# A minibinder against a Coemansia FAS1 domain-containing protein

The starting design was an 82-residue minibinder that lay with its second and third helices against a FAS1 domain-containing protein from Coemansia. All structures and binding effects described here are predictions, and none was measured experimentally.

Target: MASQYTFDSGAQGPPALSDVIGQEKSASIAIDAILRSEALVRALSGDSADFASGGGLTLLLPTNRAFQRLDELPADLEQAMARHFVPQALTRAQMAQGAVVSSYRGLAQLRFSAAADGRIYVQADGGGAPVEVRGAGTHASTGVLFLVDALL

Starting binder: MDLDELNEKEFEILREFGEEFAENIEEYKDKLSPASIRYLLRLKGTDDRKEFISVFRILAAFMDEEGIDLEEMFEEYYEENR

The predicted pose of the binder on its target:
Amino acid sequence: MASQYTFDSGAQGPPALSDVIGQEKSASIAIDAILRSEALVRALSGDSADFASGGGLTLLLPTNRAFQRLDELPADLEQAMARHFVPQALTRAQMAQGAVVSSYRGLAQLRFSAAADGRIYVQADGGGAPVEVRGAGTHASTGVLFLVDALL
Amino acid sequence: MDLDELNEKEFEILREFGEEFAENIEEYKDKLSPASIRYLLRLKGTDDRKEFISVFRILAAFMDEEGIDLEEMFEEYYEENR
């Protein structure tokens, strides 16, 4: 197929998470799972009422390494991905101050913390060990994403 | 082929493909990463249809990194067994 689609030249805003998430090469498994869910795609695009009141979304995107290390695959991968969607925009400063938030649909309670060296960690209640929240984040018009090397 | 829209006959062909591939694991061990082997073994242990398809997709993603196009192999198997 050689056809090209013309983007709407009237669209002047910054890109949404849906526009940039594919650039995360290390998270292709999670991205594929997310893109198969209409609800999660709408969250990435800013088209979900469930994410409207929080000023944006925080996505804690599991890497392929997170899947490589799993002892047991979640029975429902869509729900597993949804646990990583926080219906509010968080900054690293808020995380360092010890934010406690619910993920989408209340699927997880997530607790953030900072180590003495400045690294930020997140841990789901009833889940495994704390997981590092890596990097400064990929910021978009609909929210921010960070990489994690374990499923929450 | 859209794995989410398989009818029962088509899904049974996918299951048979996965089981046959897993039974021949010794032919592939030198080519497969530990992650691929782990997911191949999970595929054998999966009874649930939705979970089976998810495991198959994850296995296919790891095998693609290893130069093996598992989805294309399934499509060829399917055409021979449809």

From helix 3, the binder's Val55, Ile58, Ala61 and Phe62 covered a hydrophobic patch formed by the target's Ile29, Phe67 and Leu73. Lys50 made a salt bridge to target Asp76, while Arg57 lay against the similarly charged target Arg36. From helix 2, Ala35 touched target Gln68, and Arg38, Tyr39 and Arg42 hydrogen-bonded to the target's backbone between Phe67 and Asp71.

Each round applied changes to the binder that was then the running best.

## Round 1: p.Ala35Leu, p.Arg42Tyr and p.Ile58Trp

Ala35 rested on target Gln68, Arg42 bonded to the backbone of target Leu70 and Asp71, and Ile58 sat on the hydrophobic patch. The variant scored below the start and had no reliable placement. Crowding was plausible, but no single change could be blamed.

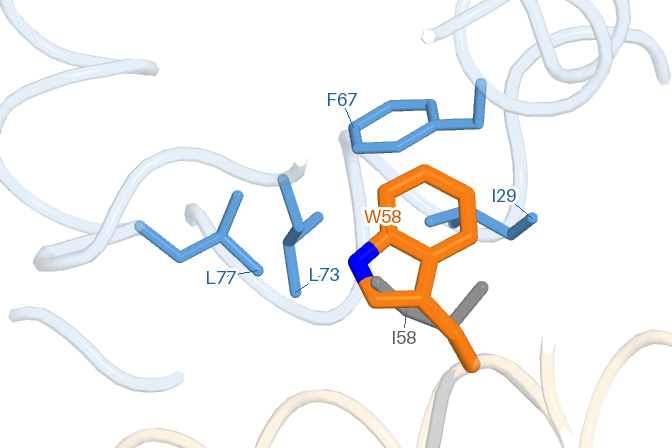
p.Ile58Trp overlaid on the starting pose near target Ile29, Phe67 and Leu73, with the old side chain gray, the new one orange and target residues blue. The close-ups each come from a single predicted structure, whose polar contacts are dashed; some don't hold up in repeat predictions, and the text doesn't count them.

## Round 2: p.Arg38Leu, p.Val55Met and p.Phe62Tyr

Arg38 bonded to the backbone of target Gln68 and Leu70, Val55 touched target Leu73, and Phe62 covered target Ile29, Phe67 and Gln68. The predicted effect was negative, so the start was retained. The binding mode became uncertain, perhaps partly because leucine cannot supply arginine's hydrogen bonds.

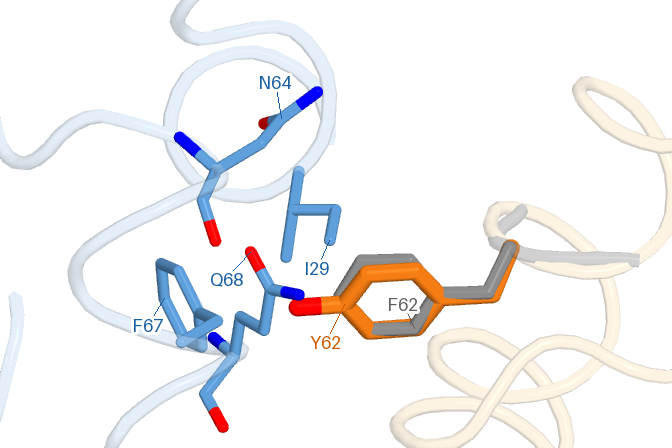
p.Phe62Tyr overlaid on the starting pose near target Ile29, Phe67 and Gln68.

## Round 3: p.Glu51Leu

Glu51, in helix 3, only grazed target Leu73. Leucine here was predicted to boost binding greatly, and this became the running best. It settled against target Leu73 and Ala75, while binder Glu65 gained a hydrogen bond to target Asn64. A nonpolar side chain probably suited this greasy stretch of loop better than a carboxylate, which is costly to strip of water.

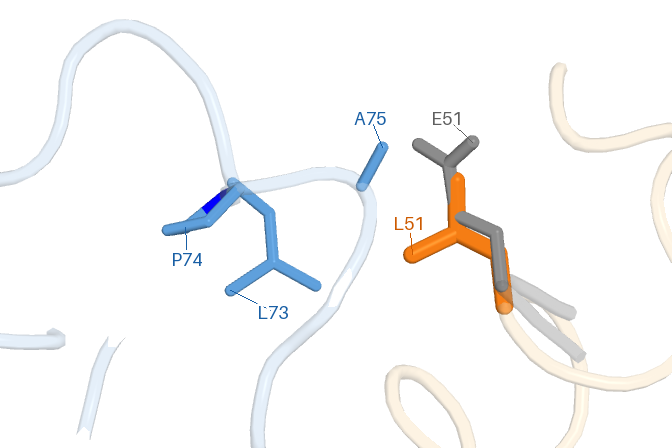
p.Glu51Leu beside target Leu73, Pro74 and Ala75.

## Round 4: p.Phe62Met

The ring of Phe62 spanned target Ile29, Phe67 and Gln68. Methionine came out behind in the prediction and was dropped. It kept only Gln68, and binder Leu51 lost target Ala75. A slim, flexible chain apparently could not cover the patch as the ring had.

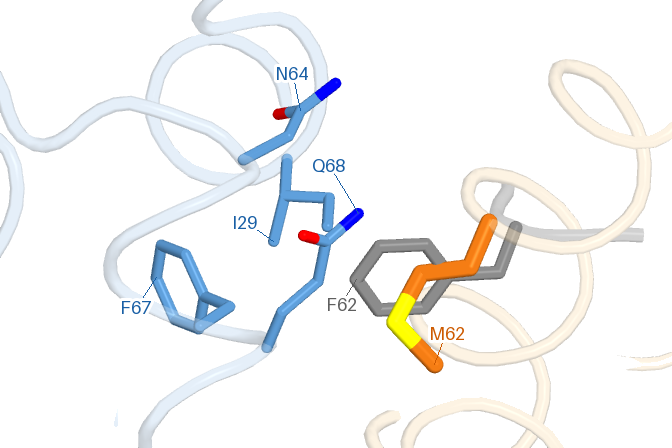
p.Phe62Met among target Ile29, Phe67 and Gln68.

## Round 5: p.Lys50Glu

In the running best, Lys50 of helix 3 no longer held a stable target contact. The charge reversal scored far below that design. Glutamate found no partner either, and binder Leu51 lost target Ala75. Repulsion from target Asp76, the lysine's original partner, was possible, though the contacts did not establish it.

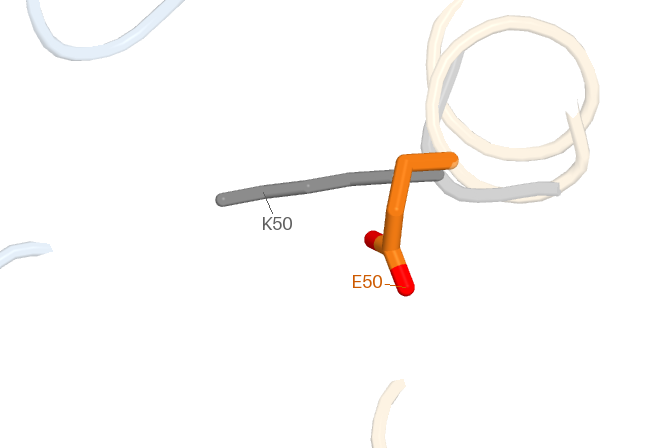
p.Lys50Glu, with no target residue near enough to draw.

## Round 6: p.Tyr39Phe, p.Val55Ala and p.Glu65Phe

Tyr39 leaned on target Phe67 and bonded to its backbone, Val55 brushed target Leu73, and Glu65 bonded to target Asn64. The combination was markedly inferior by the score and could not be placed with confidence. It removed hydrogen-bonding groups and trimmed a hydrophobic side chain together, leaving the cause unresolved.

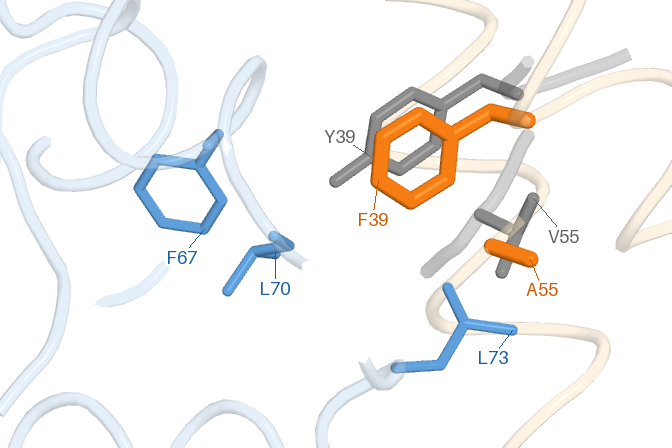
p.Tyr39Phe and p.Val55Ala near target Phe67, Leu70 and Leu73.

## Round 7: p.Asp4Phe, p.Tyr39Phe and p.Arg57Glu

Asp4, in a binder loop, formed a salt bridge with target Arg36, which Arg57 also touched. Tyr39 held target Phe67. The predicted effect was strongly negative.

Phe4 lay on Arg36, Glu57 took over the salt bridge, and Phe39 touched target Leu73 instead of Phe67. Elsewhere, binder Arg42, Leu51 and Glu65 lost their contacts with target Leu70, Ala75 and Asn64, respectively. The new charge pair seemingly could not offset these losses.

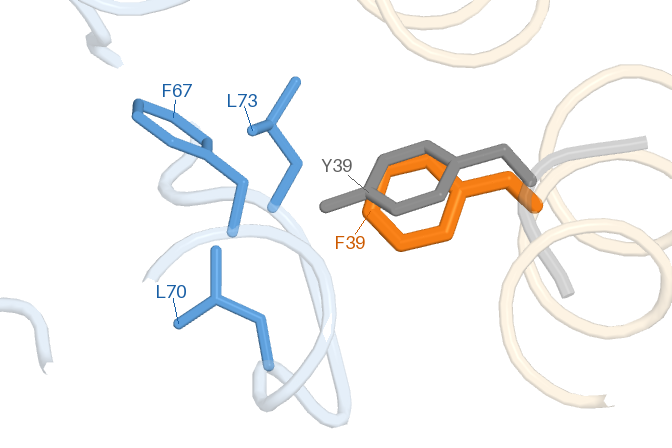
p.Tyr39Phe beside target Phe67, Leu70 and Leu73.

## Round 8: p.Phe62Lys

Phe62 still lay across target Ile29, Phe67 and Gln68. Lysine was predicted to diminish binding sharply, and no dependable pose emerged. Like methionine it lacked the ring, and it presumably also brought a charge onto a nonpolar surface.

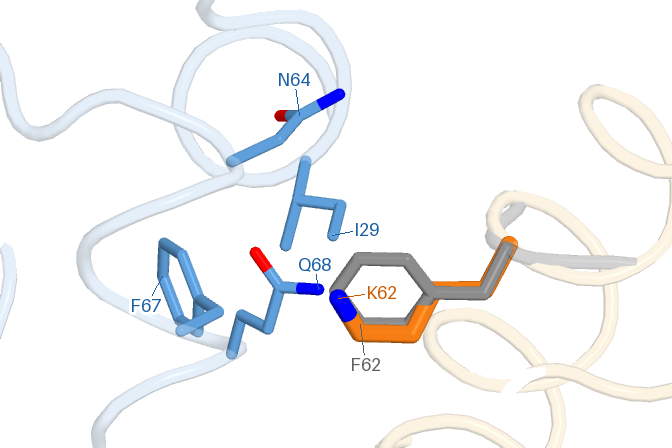
p.Phe62Lys overlaid on the earlier pose near target Ile29, Phe67 and Gln68.

## Round 9: p.Ser54Val

Ser54, in helix 3, made only glancing contact with target Leu77. Valine came out far behind in the prediction, with no settled placement. Its branched side chain may have been too bulky here, or less comfortable in the helix.

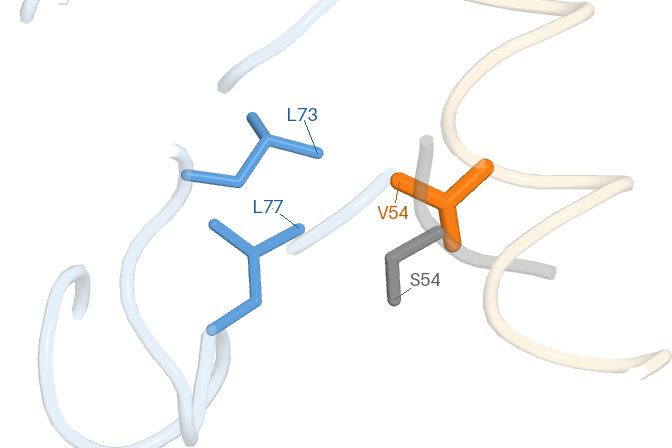
p.Ser54Val near target Leu73 and Leu77.

## Round 10: p.Ala35Leu

Ala35 put its methyl group against target Gln68. On its own, leucine scored well below the running best and left the pose uncertain. Helix 2 likely approached too closely for a larger residue, which may also have mattered in round 1.

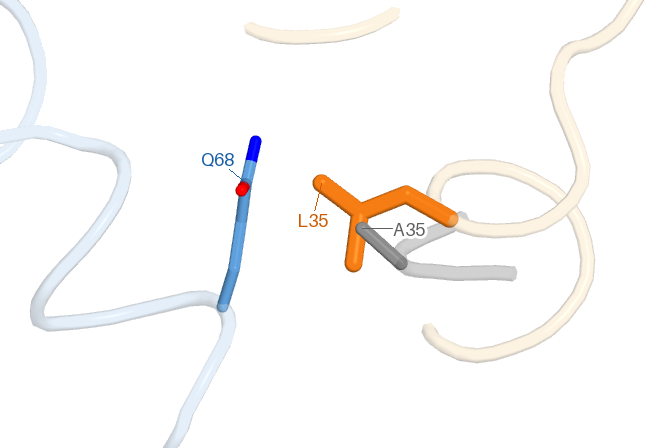
p.Ala35Leu next to target Gln68.

## Round 11: p.Arg42Gln

Arg42 reached from helix 2 to the backbone of target Leu70 and Asp71. Glutamine was superior by the score and joined Leu51 in the new running best.

Gln42 nestled against target Glu72 and Leu73 and hydrogen-bonded to the Leu73 backbone. Binder Tyr39 and Val55 also closed onto Leu73, although Leu51 left it and Glu65 lost target Asn64. The shorter, neutral amide may have let the loop sit more snugly while still satisfying its backbone.

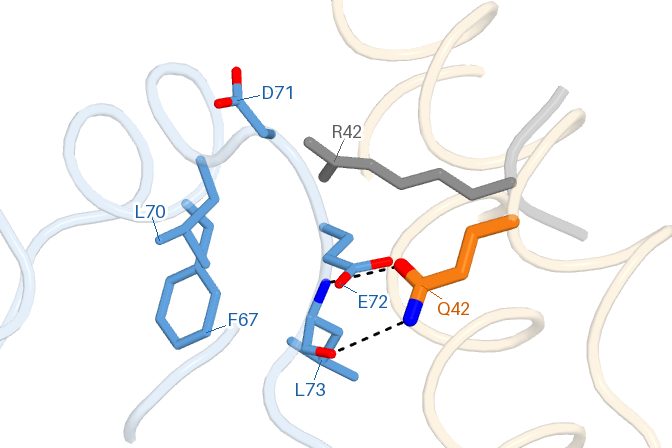
p.Arg42Gln along the target loop from Leu70 to Leu73.

## Round 12: p.Arg57Met

Arg57 pressed against target Arg36 despite their shared positive charge. The predicted effect of methionine was negative, and arginine stayed. Met57 scarcely reached Arg36, binder Tyr39 stopped packing on target Phe67, and binder Ala61 left target Ile29. Arginine's packing was perhaps worth more than its repulsion cost.

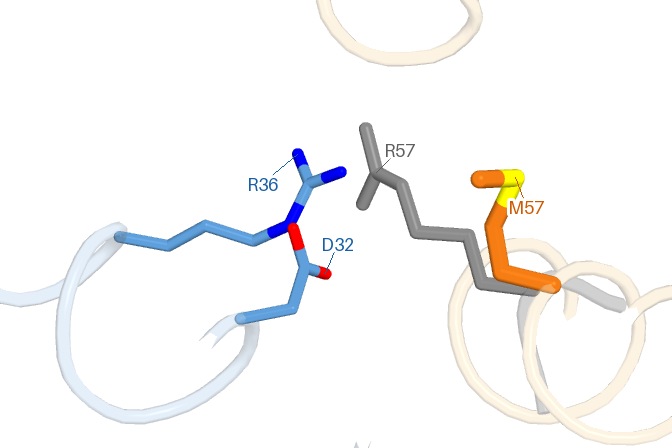
p.Arg57Met near target Asp32 and Arg36.

## Round 13: p.Gln42Glu, p.Leu51His and p.Arg57Val

Gln42 held target Glu72 and Leu73, Leu51 touched target Ala75, and Arg57 flanked target Arg36. The variant was far inferior by the score and lacked a trustworthy pose. An acid beside Glu72, a polar ring at Ala75 or a shorter reach toward Arg36 could each have contributed.

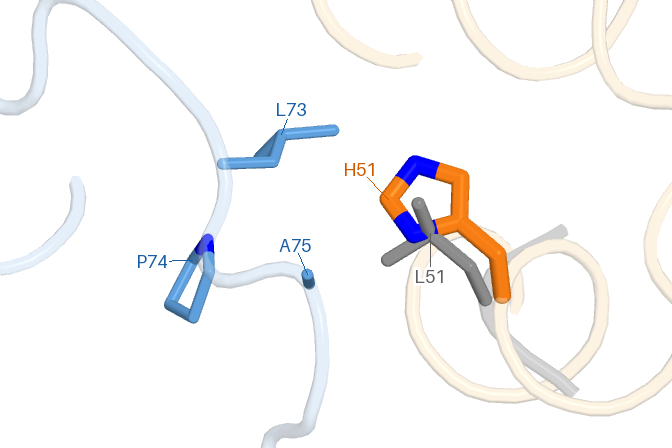
p.Leu51His beside target Leu73, Pro74 and Ala75.

## Round 14: p.Glu66Asp

Glu66, in helix 3, had no lasting contact with the target. Aspartate came out about level in the prediction and was not adopted. It too stayed clear of the target, consistent with a mild swap outside the interface, although binder Tyr39 lost its packing on target Phe67.

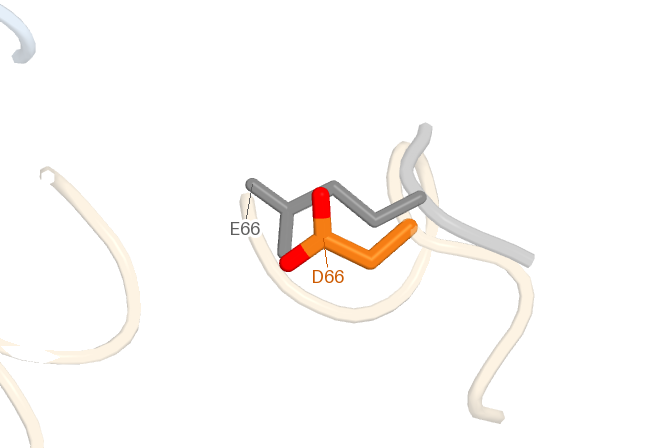
p.Glu66Asp, with no target residue within drawing range.

## Round 15: p.Gln42Phe, p.Phe62Tyr and p.Glu65Tyr

Gln42 gripped the target loop at Glu72 and Leu73, Phe62 covered the patch and target Gln68, and Glu65 skimmed target Asn64. Together the changes were predicted to diminish binding severely. No convincing arrangement remained; losing the Gln42 backbone bond was one possible cause.

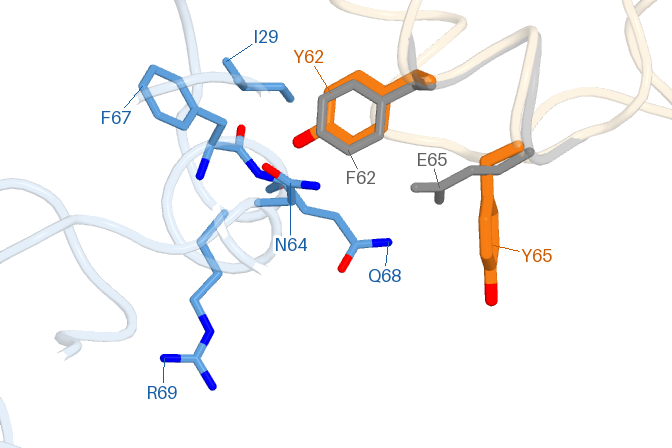
p.Phe62Tyr and p.Glu65Tyr overlaid on the earlier pose near target Ile29, Asn64, Phe67 and Gln68.

## Round 16: p.Ile58Met

Ile58 sat centrally on target Ile29, Phe67 and Leu73. Methionine scored far below the running best. It touched the same residues, but binder Tyr39 traded packing on target Phe67 for Glu72, and binder Ala61 lost target Ile29. Isoleucine's compact, branched shape probably kept its neighbors seated.

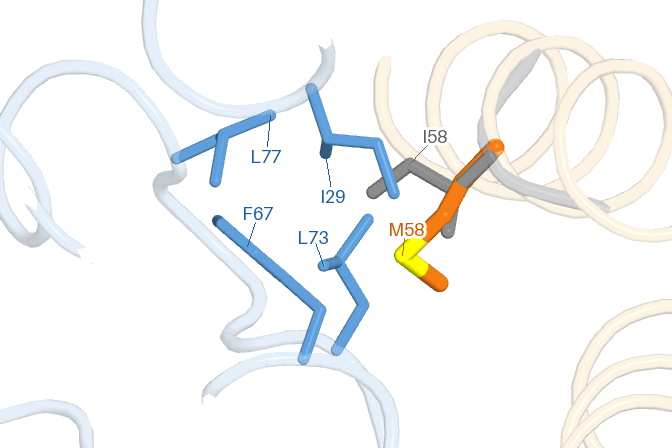
p.Ile58Met among target Ile29, Phe67 and Leu73.

## Round 17: p.Phe21Leu, p.Tyr39Phe and p.Ala61Val

Phe21, in helix 1, had no consistent target contact. Tyr39 touched target Phe67 and Leu73 and bonded to the Phe67 backbone, while Ala61 met target Ile29. The predicted effect was positive, and all three changes were carried forward.

Leu21 remained off the interface, Phe39 lay on target Leu70 and Leu73, and Val61 kept Ile29. Binder Glu65 gained a hydrogen bond to target Gln68. Fuller hydrophobic packing might explain the gain, but no change was isolated, and Phe39 had also appeared in the discarded variants of rounds 6 and 7.

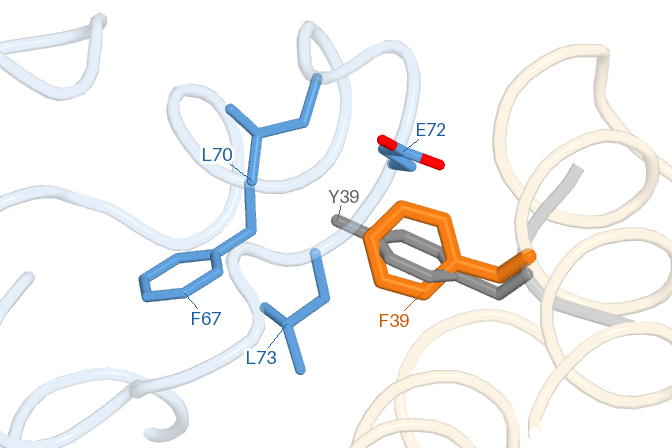
p.Tyr39Phe near target Phe67, Leu70, Glu72 and Leu73.

## Round 18: p.Asp4Pro, p.Arg38Leu and p.Leu51Ile

Asp4 paired with target Arg36, Arg38 bonded to the backbone of target Gln68 and Leu70 while touching Asp71, and Leu51 rested on target Ala75. The set came out far behind in the prediction.

Pro4 and Ile51 hardly reached their partners, and Leu38 kept only Asp71. Binder Phe39 lost target Leu70, and Gln42 lost both target Glu72 and its backbone bond. Several anchors seemed to loosen at once.

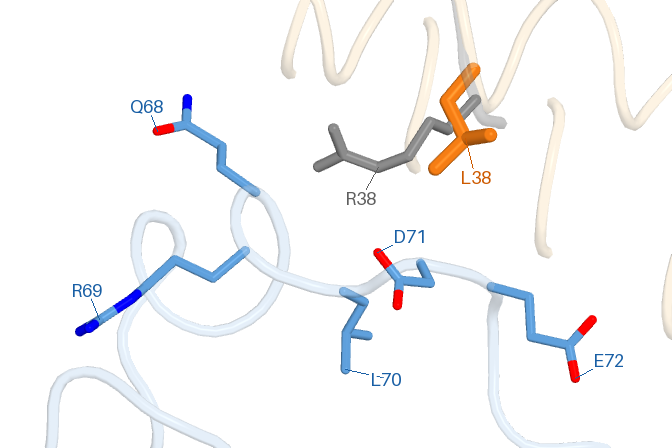
p.Arg38Leu near target Gln68, Leu70 and Asp71.

## What the target wants from a binder

The overall best came from round 17 and carried p.Phe21Leu, p.Tyr39Phe, p.Arg42Gln, p.Glu51Leu and p.Ala61Val. It scored far above the start, with a confidently predicted interface.

Final binder: MDLDELNEKEFEILREFGEELAENIEEYKDKLSPASIRFLLQLKGTDDRKLFISVFRILAVFMDEEGIDLEEMFEEYYEENR

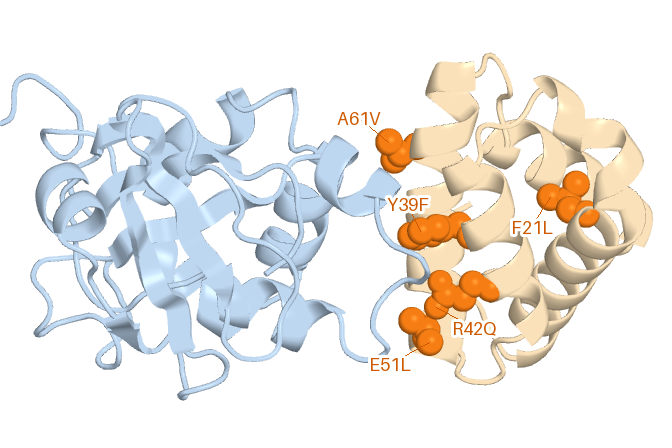
The final complex, with the target pale blue, the binder pale orange and side chains that differ from the start as orange spheres.

The predictions favored closely fitted hydrophobic cover for target Ile29, Phe67 and Leu73, chiefly from the binder's branched Ile58 and aromatic Phe62, flanked by Val55 and Val61. Along the target loop, they favored leucine at binder position 51 against Ala75 and neutral glutamine at 42 bonding to the Leu73 backbone. Phe39 added nonpolar contact, though its separate value was unknown. At the polar rim, the best design kept Arg38 on the target backbone, Glu65 on target Gln68, and Asp4 and Arg57 at target Arg36.

The predictions argued against enlarging the binder's Ala35 or Ser54, putting flexible chains at 58 or 62, reversing the charge of Lys50, or replacing Arg57 with methionine merely to remove a like-charge pair.